The starting design was an antibody Fv directed against a Post-SET domain-containing protein from Actinomycetota. All structures and binding outcomes here were computed, and none was measured in an experiment.

Target sequence: MNREERIGMNEAVFRDVNERIQDVASAFDLTKEPLDLICECGDASCVERISLTRDEYERVRAESHLFAVASGHVAPDVEEVVETRSGYDVVRKFKGAPAEIAQKTDPRSGS

Starting design: VH: QVQLQQSGPELEKPGASVKISCKASGYTFLISFMNWVKQSHGKSLEWIGLIFPYDGTTSYNQKFRGKATLTVDKSSSTAYMDLLSLTSEDSAVYFCARLQGNRDYFDYWGSGTPVTVSS VL: DIELTQSPAIMSASPGEKVTMTCSASSSVNYVHWYQQKSGTSPKRWIYDTSNLASGVPGRFSGSGSGNSYSLTISSVEAEDDATYYCQQSSSSLFTFGSGTKVEIK

Backbone model:
Amino acid sequence: MNREERIGMNEAVFRDVNERIQDVASAFDLTKEPLDLICECGDASCVERISLTRDEYERVRAESHLFAVASGHVAPDVEEVVETRSGYDVVRKFKGAPAEIAQKTDPRSGS
Amino acid sequence: QVQLQQSGPELEKPGASVKISCKASGYTFLISFMNWVKQSHGKSLEWIGLIFPYDGTTSYNQKFRGKATLTVDKSSSTAYMDLLSLTSEDSAVYFCARLQGNRDYFDYWGSGTPVTVSS
Amino acid sequence: DIELTQSPAIMSASPGEKVTMTCSASSSVNYVHWYQQKSGTSPKRWIYDTSNLASGVPGRFSGSGSGNSYSLTISSVEAEDDATYYCQQSSSSLFTFGSGTKVEIK
Repeated sequence: MNREERIGMNEAVFRDVNERIQDVASAFDLTKEPLDLICECGDASCVERISLTRDEYERVRAESHLFAVASGHVAPDVEEVVETRSGYDVVRKFKGAPAEIAQKTDPRSGS
Repeated sequence: QVQLQQSGPELEKPGASVKISCKASGYTFLISFMNWVKQSHGKSLEWIGLIFPYDGTTSYNQKFRGKATLTVDKSSSTAYMDLLSLTSEDSAVYFCARLQGNRDYFDYWGSGTPVTVSS
Repeated sequence: DIELTQSPAIMSASPGEKVTMTCSASSSVNYVHWYQQKSGTSPKRWIYDTSNLASGVPGRFSGSGSGNSYSLTISSVEAEDDATYYCQQSSSSLFTFGSGTKVEIK
């Protein structure tokens, strides 16, 4: 398992955590405020938080290959910044192993 | 503080199997790759393989396929390595080691588990 | 598989001497990492990404190199530097360690 694959596996976990944060916020009717999420950069040592509105978060989740990271946390060998916002960037995985892992692990894709 | 606490020394006969453990604390176990490293005679270090605790995905050095099996217990934050069909060549100290985030180095190591296979 | 050859295998030094050890790769790599191991203990992170000192590593240590050739230098050795130093690389889903350089302080 190479570095690209390891990054992709960690990012998938961080996305899964953010999905659970959104589910809890919805269950407690707390979706009026921006979501307090974790950075999805795939660095196991990252402790950064990011703030997205529900609409912003749903736009990121609309594509398996998109992730939200703290500003400047892009991993340029596996992904590119496609949108810059205050406090976070939206990144898209490059084709190949990074994109394949992101799609295989997406809890919302296919069925 | 990050700690990797390994099980104690093992003395075994040829043909036996042994299971050694590495209990992790002080960090999020599920998202950090756990690795195992063999050190023969206090000298050469050989990487055995890794496991991703979140889903149990493993990757092995080809030299150790069929010799070592890596597993985890998520509820106890413990990684395991089984060594099968022991020979004297398996006599070594075995370390667990955490891979540091996005980098390709081992930032924390366990205390080591000596395994002695008597002829 | 990439082989890492460390040289010398063993060296002696007196306190205050400058020592340099090398790590040679059989194929080009992007960076190496270094570990210190004292007798009877676990390896310890020492230098990462060729030249960055891990937390708590004394400033007398430095790392350099590129491609096939890397080095670890101790500008003025101290008694506590008595240890074995290992280089390590990662490529093609495999982690490889060098054979080690044992530094003995007299």

Numbering runs sequentially along each chain. Binder residues are marked VH or VL, and unmarked residues belong to the target.

The Fv sat across the target's N-terminal helix and the loop carrying D43 and A44. VH I31, F33, F52 and Y54 covered the helix face formed by target R6, M9, N10, V13 and F14. In CDR-H3, VH D104 formed a salt bridge with R6, and the backbone of VH N102 hydrogen bonded to R3. VL S93 met the target's first two residues, and VL F95 rested against R6. Each variant was built on the best design so far, called the template, and compared with it.

## Variant 1: VH Y54L, S59L, G101F, N102L

With VH Y54L, S59L, G101F and N102L, the predicted affinity for the target fell steeply. In the template, VH Y54 lay against V13, VH S59 hydrogen bonded to the M1 backbone, VH G101 grazed D43 and A44, and VH N102 met R3 and D43. The variant could not be placed reliably on the target, so its contacts were unknown, and no single swap could be blamed.

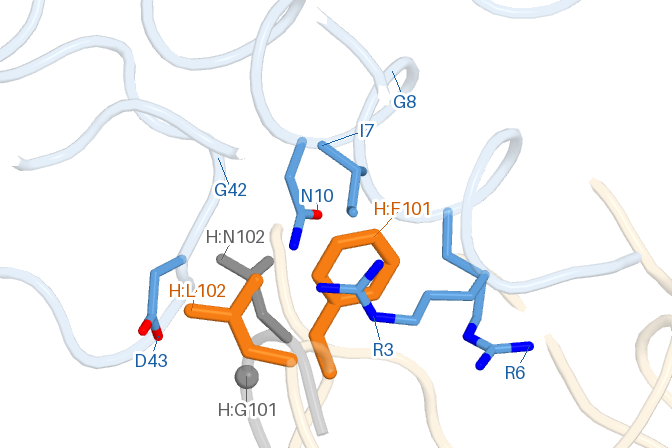
VH N102L and G101F, overlaid on the template's pose near target R3, R6, N10 and D43, with old side chains in gray, new ones in orange and target residues in blue. These views use one predicted model apiece and draw its polar contacts as dashes; the text goes by what most predictions agree on, which may be fewer bonds.

## Variant 2: VH N102Y

VH N102Y stabilized the modelled complex. This CDR-H3 position kept its backbone hydrogen bond to R3 and its contact with D43, and the tyrosine also reached A75. The broader ring probably helped by covering more of the target's loops, although VH S59 stopped packing against M1. The variant became the template.

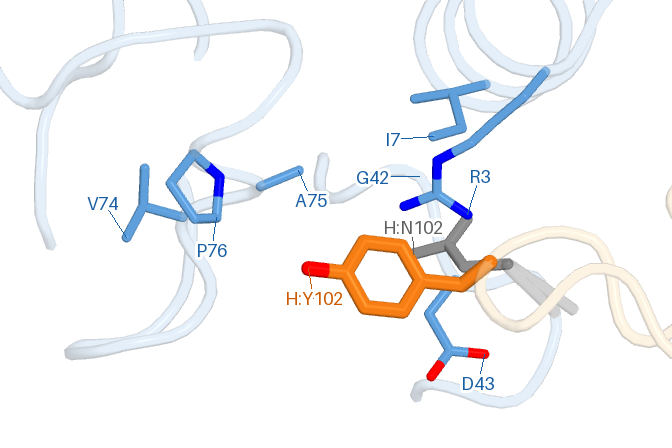
VH N102Y among target R3, I7, D43 and A75.

## Variant 3: VH F52Y

VH F52Y brought a gain in predicted affinity. In the template, this CDR-H2 phenylalanine lay over M9 and V13. Tyrosine kept both contacts, packed against N10, and hydrogen bonded to N10 and the M9 backbone. The hydroxyl apparently suited a spot where polar groups border hydrophobic side chains. Elsewhere, VH I31 regained the backbone hydrogen bond to N10 seen at the start, and VH D104 lost a salt bridge with R3. The swap was carried forward.

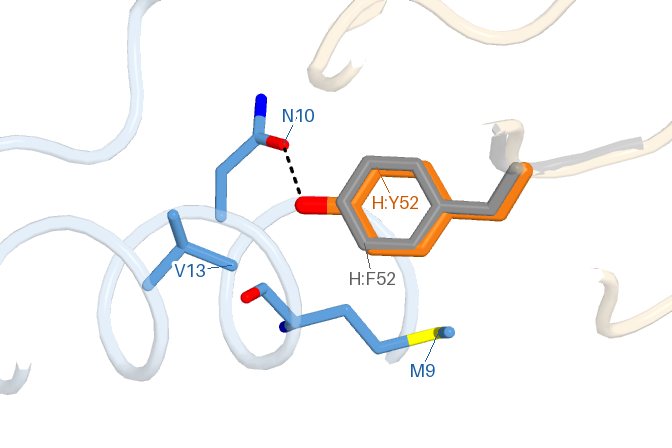
VH F52Y beside target M9, N10 and V13.

## Variant 4: VH R103L

For VH R103L, the computed change in binding was a decrease. Neither side chain made lasting contact with the target. VH Y102 even gained a contact with I7, and VL S93 a hydrogen bond to the M1 backbone, so the contacts did not explain the loss. Arginine stayed.

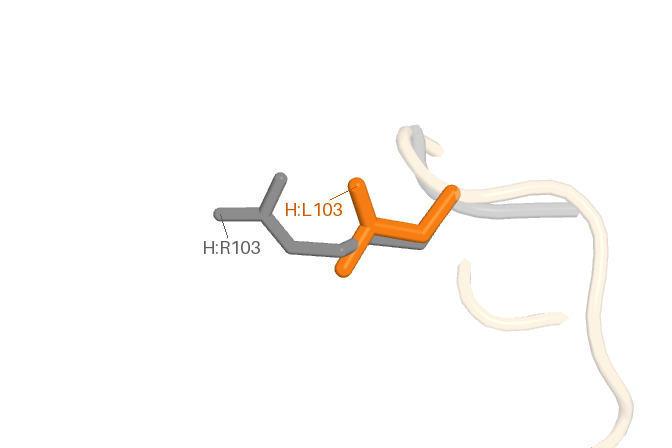
VH R103L, with no target residue near enough to draw.

## Variant 5: VH F33W

According to the prediction, VH F33W made the binder worse at holding the target. Tryptophan touched M1, R6 and M9 from CDR-H1, just as phenylalanine had. However, VH Y52 lost its hydrogen bond to the M9 backbone and VH T57 lost contact with M1, which suggested that the larger ring disturbed neighbouring CDR-H2. The swap was dropped.

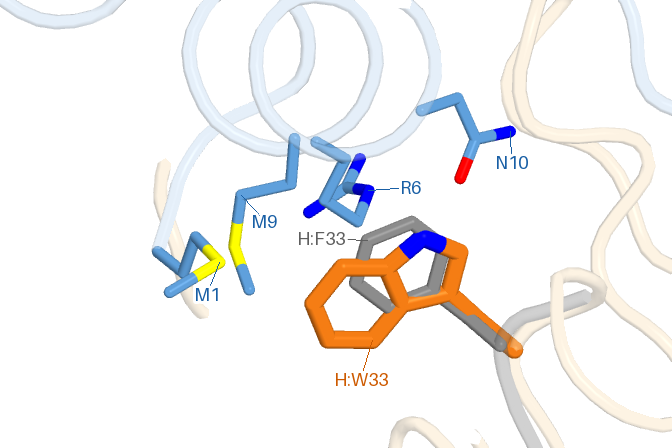
VH F33W with target M1, R6, M9 and N10.

## Variant 6: VH Y52S

The VH Y52S variant's predicted binding fell far short of the template's. Serine only brushed M9, giving up the tyrosine's hydrogen bonds and its packing along the helix. VH I31 lost its bond to N10, and VH T57 and VH L99 came away from M9 and R6, respectively. New contacts from VH R98 to A44 and from VH Y102 to I7 and D77 did not compensate. A hydroxyl here seemed to need the ring, both for reach and for packing. Tyrosine was retained.

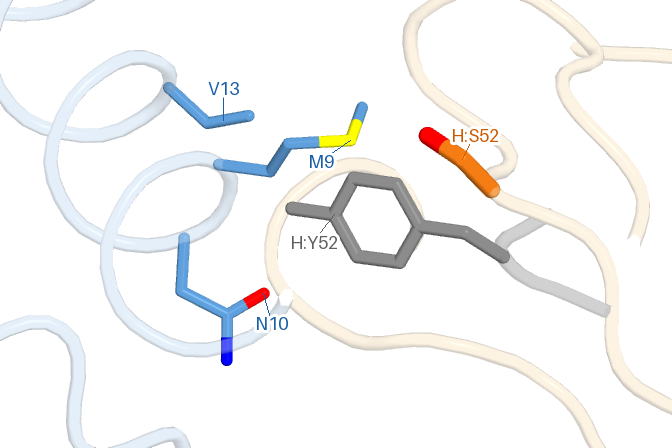
VH Y52S facing target M9, N10 and V13.

## Variant 7: VL Y31M

With VL Y31M, the predicted affinity stayed about where it was. The CDR-L1 tyrosine had only skimmed R3, and methionine found no consistent partner, so there was probably little at stake at this edge of the interface. The template was unchanged.

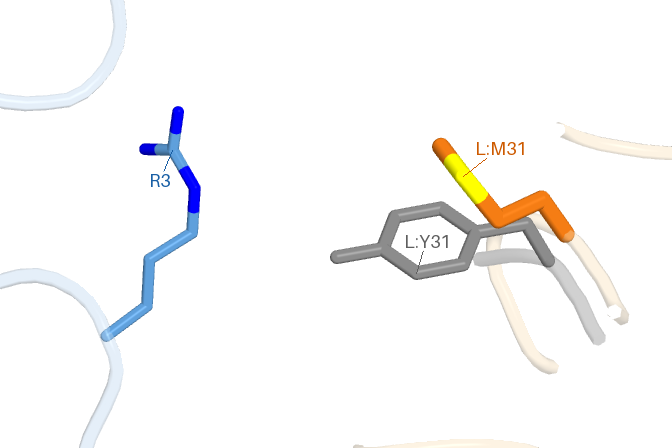
VL Y31M near target R3.

## Variant 8: VH F33D

VH F33D was predicted to destabilize the complex severely. The phenylalanine had packed among M1, R6 and M9, and the variant had no dependable binding position. Although aspartate might look like a partner for R6, a short, charged side chain was probably a poor substitute for a ring against two methionines. The swap was discarded.

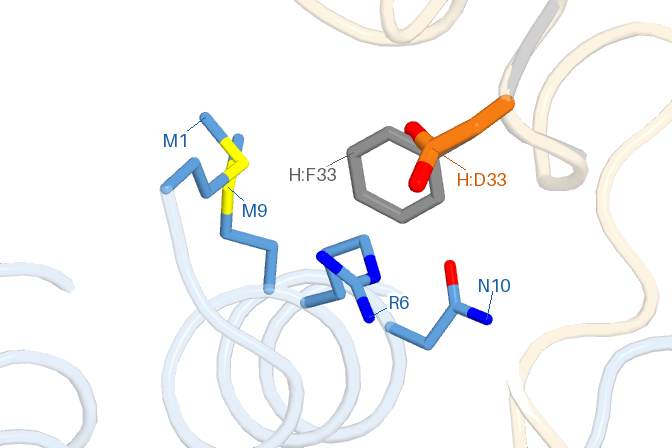
VH F33D, overlaid on the template's pose with target M1, R6, M9 and N10.

## Variant 9: VH S32Y, Y54S, S59D, L99N

Together, VH S32Y, Y54S, S59D and L99N gave a gain in computed affinity. VH Y32 packed against A44, which serine had hardly reached. VH D59 kept the hydrogen bond to the M1 backbone and added packing there, and its negative charge may have suited the target's amino terminus. In the other direction, VH S54 and VH N99 retained only glancing contact with V13 and R6, respectively. The gain could not be assigned to any one swap, and all four entered the template.

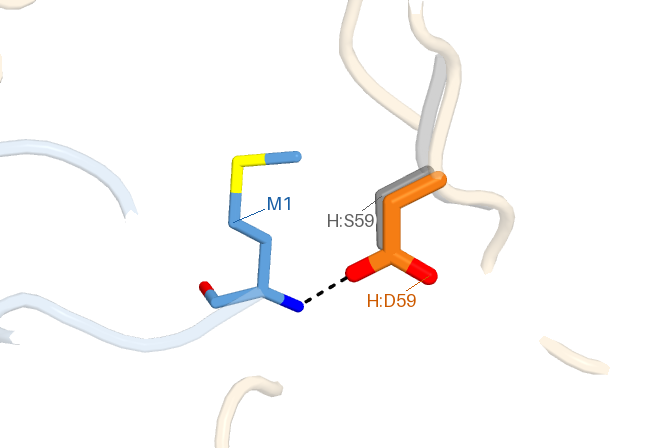
VH S59D next to target M1.

## Variant 10: VH F33W

On the updated template, VH F33W produced a decrease in predicted binding. Tryptophan kept the contacts with M1, R6 and M9 and added a hydrogen bond to N10. VH Q100 gained a backbone hydrogen bond to N10 but lost its bond to D43. In both backgrounds, then, the larger ring cost a neighbour an interaction, consistent with a site better sized for phenylalanine. The template stood.

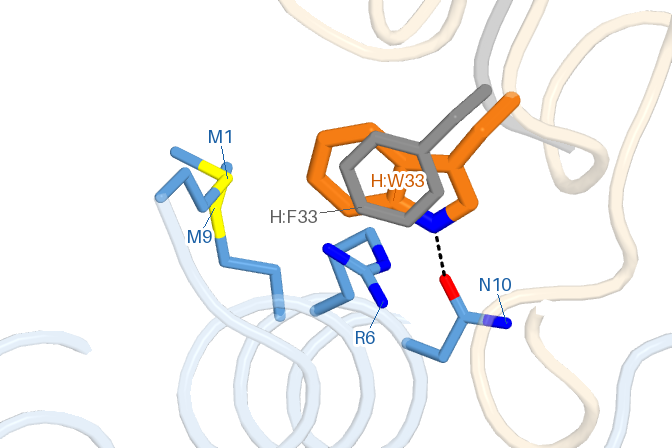
VH F33W amid target M1, R6, M9 and N10.

## Variant 11: VH G101M

VH G101M was predicted to leave the binder much less able to hold the target. Glycine had hydrogen bonded to R6 through its backbone, whereas the variant gave no trustworthy arrangement of the complex. CDR-H3 probably ran too close to the helix here to admit a long side chain. Glycine was kept.

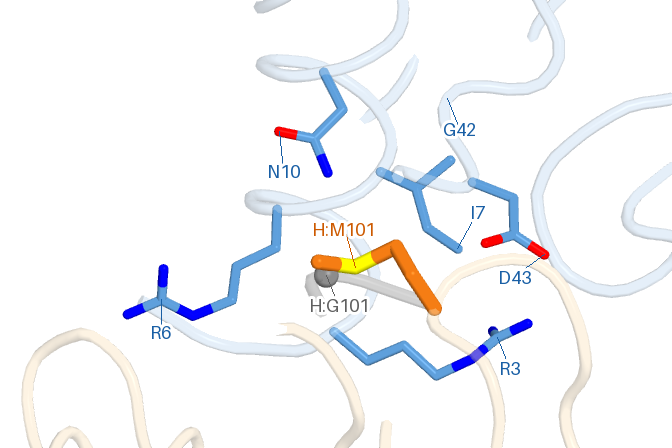
VH G101M with target R3, R6, I7, N10 and D43.

## Variant 12: VH Q100E

The VH Q100E variant outperformed the template in predicted binding. Like glutamine, glutamate packed against D43 and A44 and hydrogen bonded to the A44 backbone. It gave up the hydrogen bond to D43 and put a like charge beside that residue, which would normally be unfavorable. However, VH R103 now formed a salt bridge with D43, and VH Y102 packed against C41 and hydrogen bonded to its backbone. The benefit may therefore have come from the way the rest of CDR-H3 settled. This variant became the template.

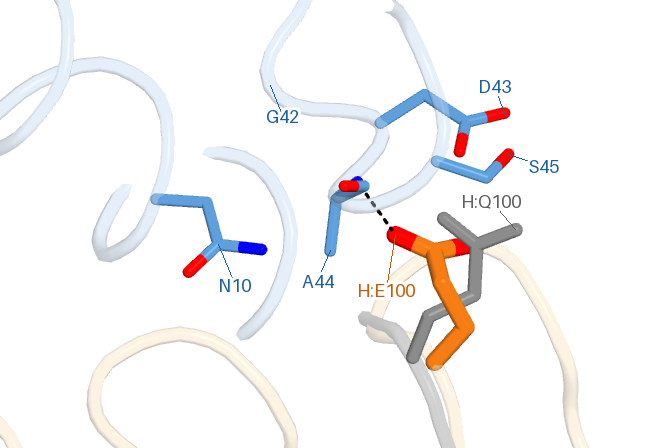
VH Q100E beside target N10, G42, D43, A44 and S45.

## Variant 13: VH D104I

With VH D104I, the expected affinity dropped sharply. Aspartate had formed a salt bridge with R6, which isoleucine cannot supply, and the variant's placement on the target was uncertain. That charge pair was likely an anchor of the interface, though the aspartate may also have helped shape CDR-H3. The swap was not kept.

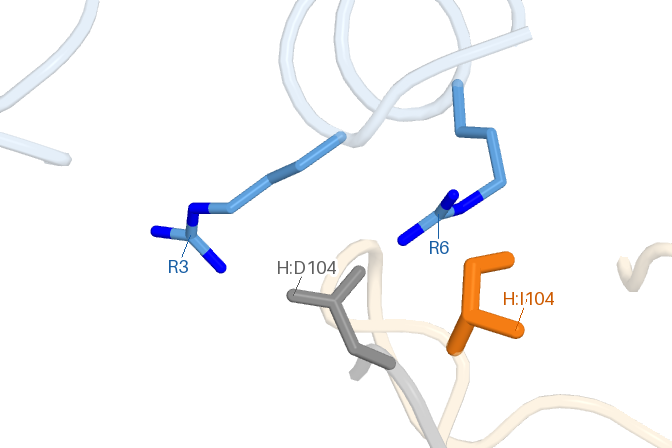
VH D104I, overlaid on the template's pose with target R3 and R6.

## Variant 14: VH S54Y, D55N, G101A, Y102T

VH S54Y, D55N, G101A and Y102T left the modelled complex about as stable as before. VH Y54 restored packing against V13, while VH N55 remained on the fringe of M9. VH A101 kept the backbone bond to R6 and added contact with R6 and N10. VH T102 still met R3, I7 and D43 but no longer reached C41, G42 or A75. The VH I31 contact with V13 and the VH R103 salt bridge were also lost. Gains and losses may have cancelled, and the template was retained.

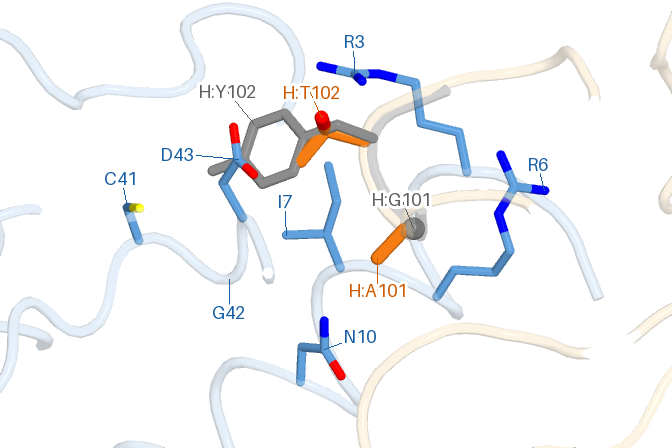
VH Y102T and G101A near target R3, R6, I7, N10, C41 and D43.

## Variant 15: VH Y32S, S54Y, G101A, Y102G

The combination of VH Y32S, S54Y, G101A and Y102G showed a loss in predicted affinity. VH Y54 again lay against V13, and VH A101 touched R6 and I7. But VH S32 scarcely reached A44, VH G102 kept only the backbone bond to R3, and VH E100 lost its packing against D43 and A44 and its bond to the A44 backbone. A looser grip on that target loop was a plausible cause, although the swaps were not separated. None was adopted.

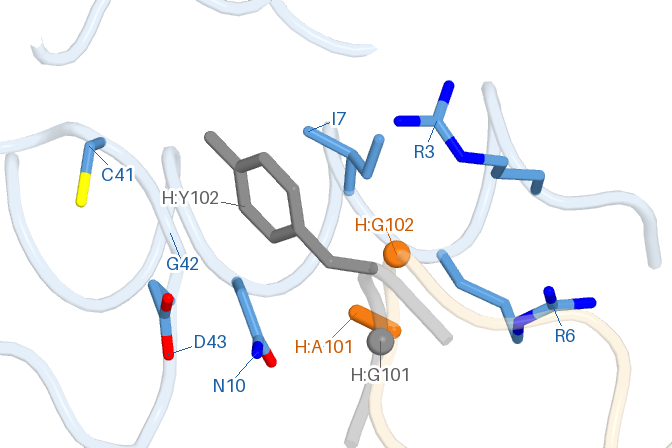
VH Y102G and G101A near target R3, R6, I7, C41 and D43.

## Variant 16: VH Y32V, L50Y, Y102P and VL F95E

The variant carrying VH Y32V, L50Y and Y102P with VL F95E trailed the template by a wide margin in predicted binding. In the template, VH Y32 met A44, VH L50 met M1, VH Y102 spanned the helix and loops, and VL F95 lightly touched R6. No reliable complex emerged for the variant. Proline lacks a backbone NH and may have broken the bond to R3, but any of the swaps could have contributed. All were dropped.

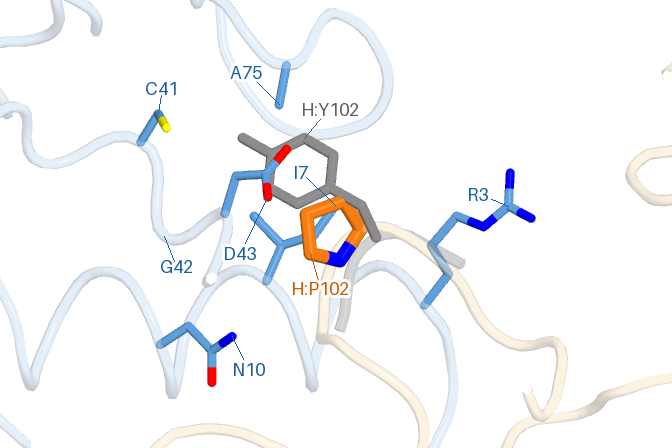
VH Y102P with target R3, I7, C41, D43 and A75.

## The final design

The best design was variant 12, which was predicted to bind far better than the starting design and had a confidently modelled interface. It carried VH S32Y, F52Y, Y54S, S59D, L99N, Q100E and N102Y, with VL unchanged.

Final design: VH: QVQLQQSGPELEKPGASVKISCKASGYTFLIYFMNWVKQSHGKSLEWIGLIYPSDGTTDYNQKFRGKATLTVDKSSSTAYMDLLSLTSEDSAVYFCARNEGYRDYFDYWGSGTPVTVSS VL: DIELTQSPAIMSASPGEKVTMTCSASSSVNYVHWYQQKSGTSPKRWIYDTSNLASGVPGRFSGSGSGNSYSLTISSVEAEDDATYYCQQSSSSLFTFGSGTKVEIK

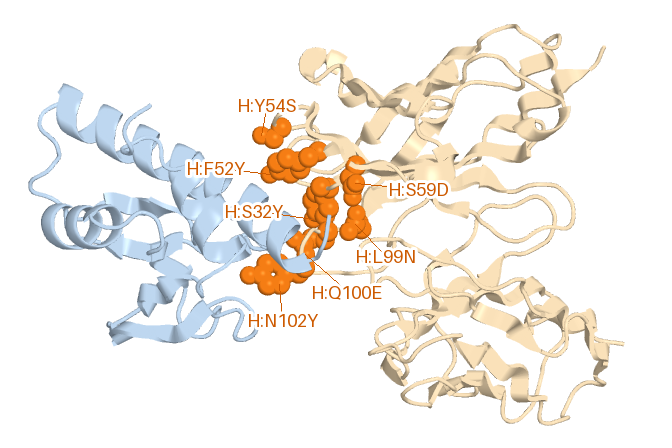
The whole final complex, with the target in pale blue, the binder in pale orange and the side chains that differ from the start as orange spheres.

The predictions favored a binder that held the target's helix and adjoining loops together, mostly through VH. Along the helix, they favored phenylalanine at VH 33 against M1, R6 and M9, tyrosine at VH 52 for both packing and hydrogen bonds, and aspartate at VH 104 to pair with R6. VH I31 also covered this face but was never varied. Toward the loops, they favored tyrosine at VH 102, glutamate at VH 100 and arginine at VH 103. VH Y32 and D59 added contact with target A44 and M1, though their benefit was seen only within a group of swaps.

VH 101 appeared to need a small residue, with alanine tolerated in one combination. The predictions argued against a long side chain there, a larger ring or an acid at VH 33, loss of the ring at VH 52, and hydrophobic replacements for the charges at VH 103 and 104.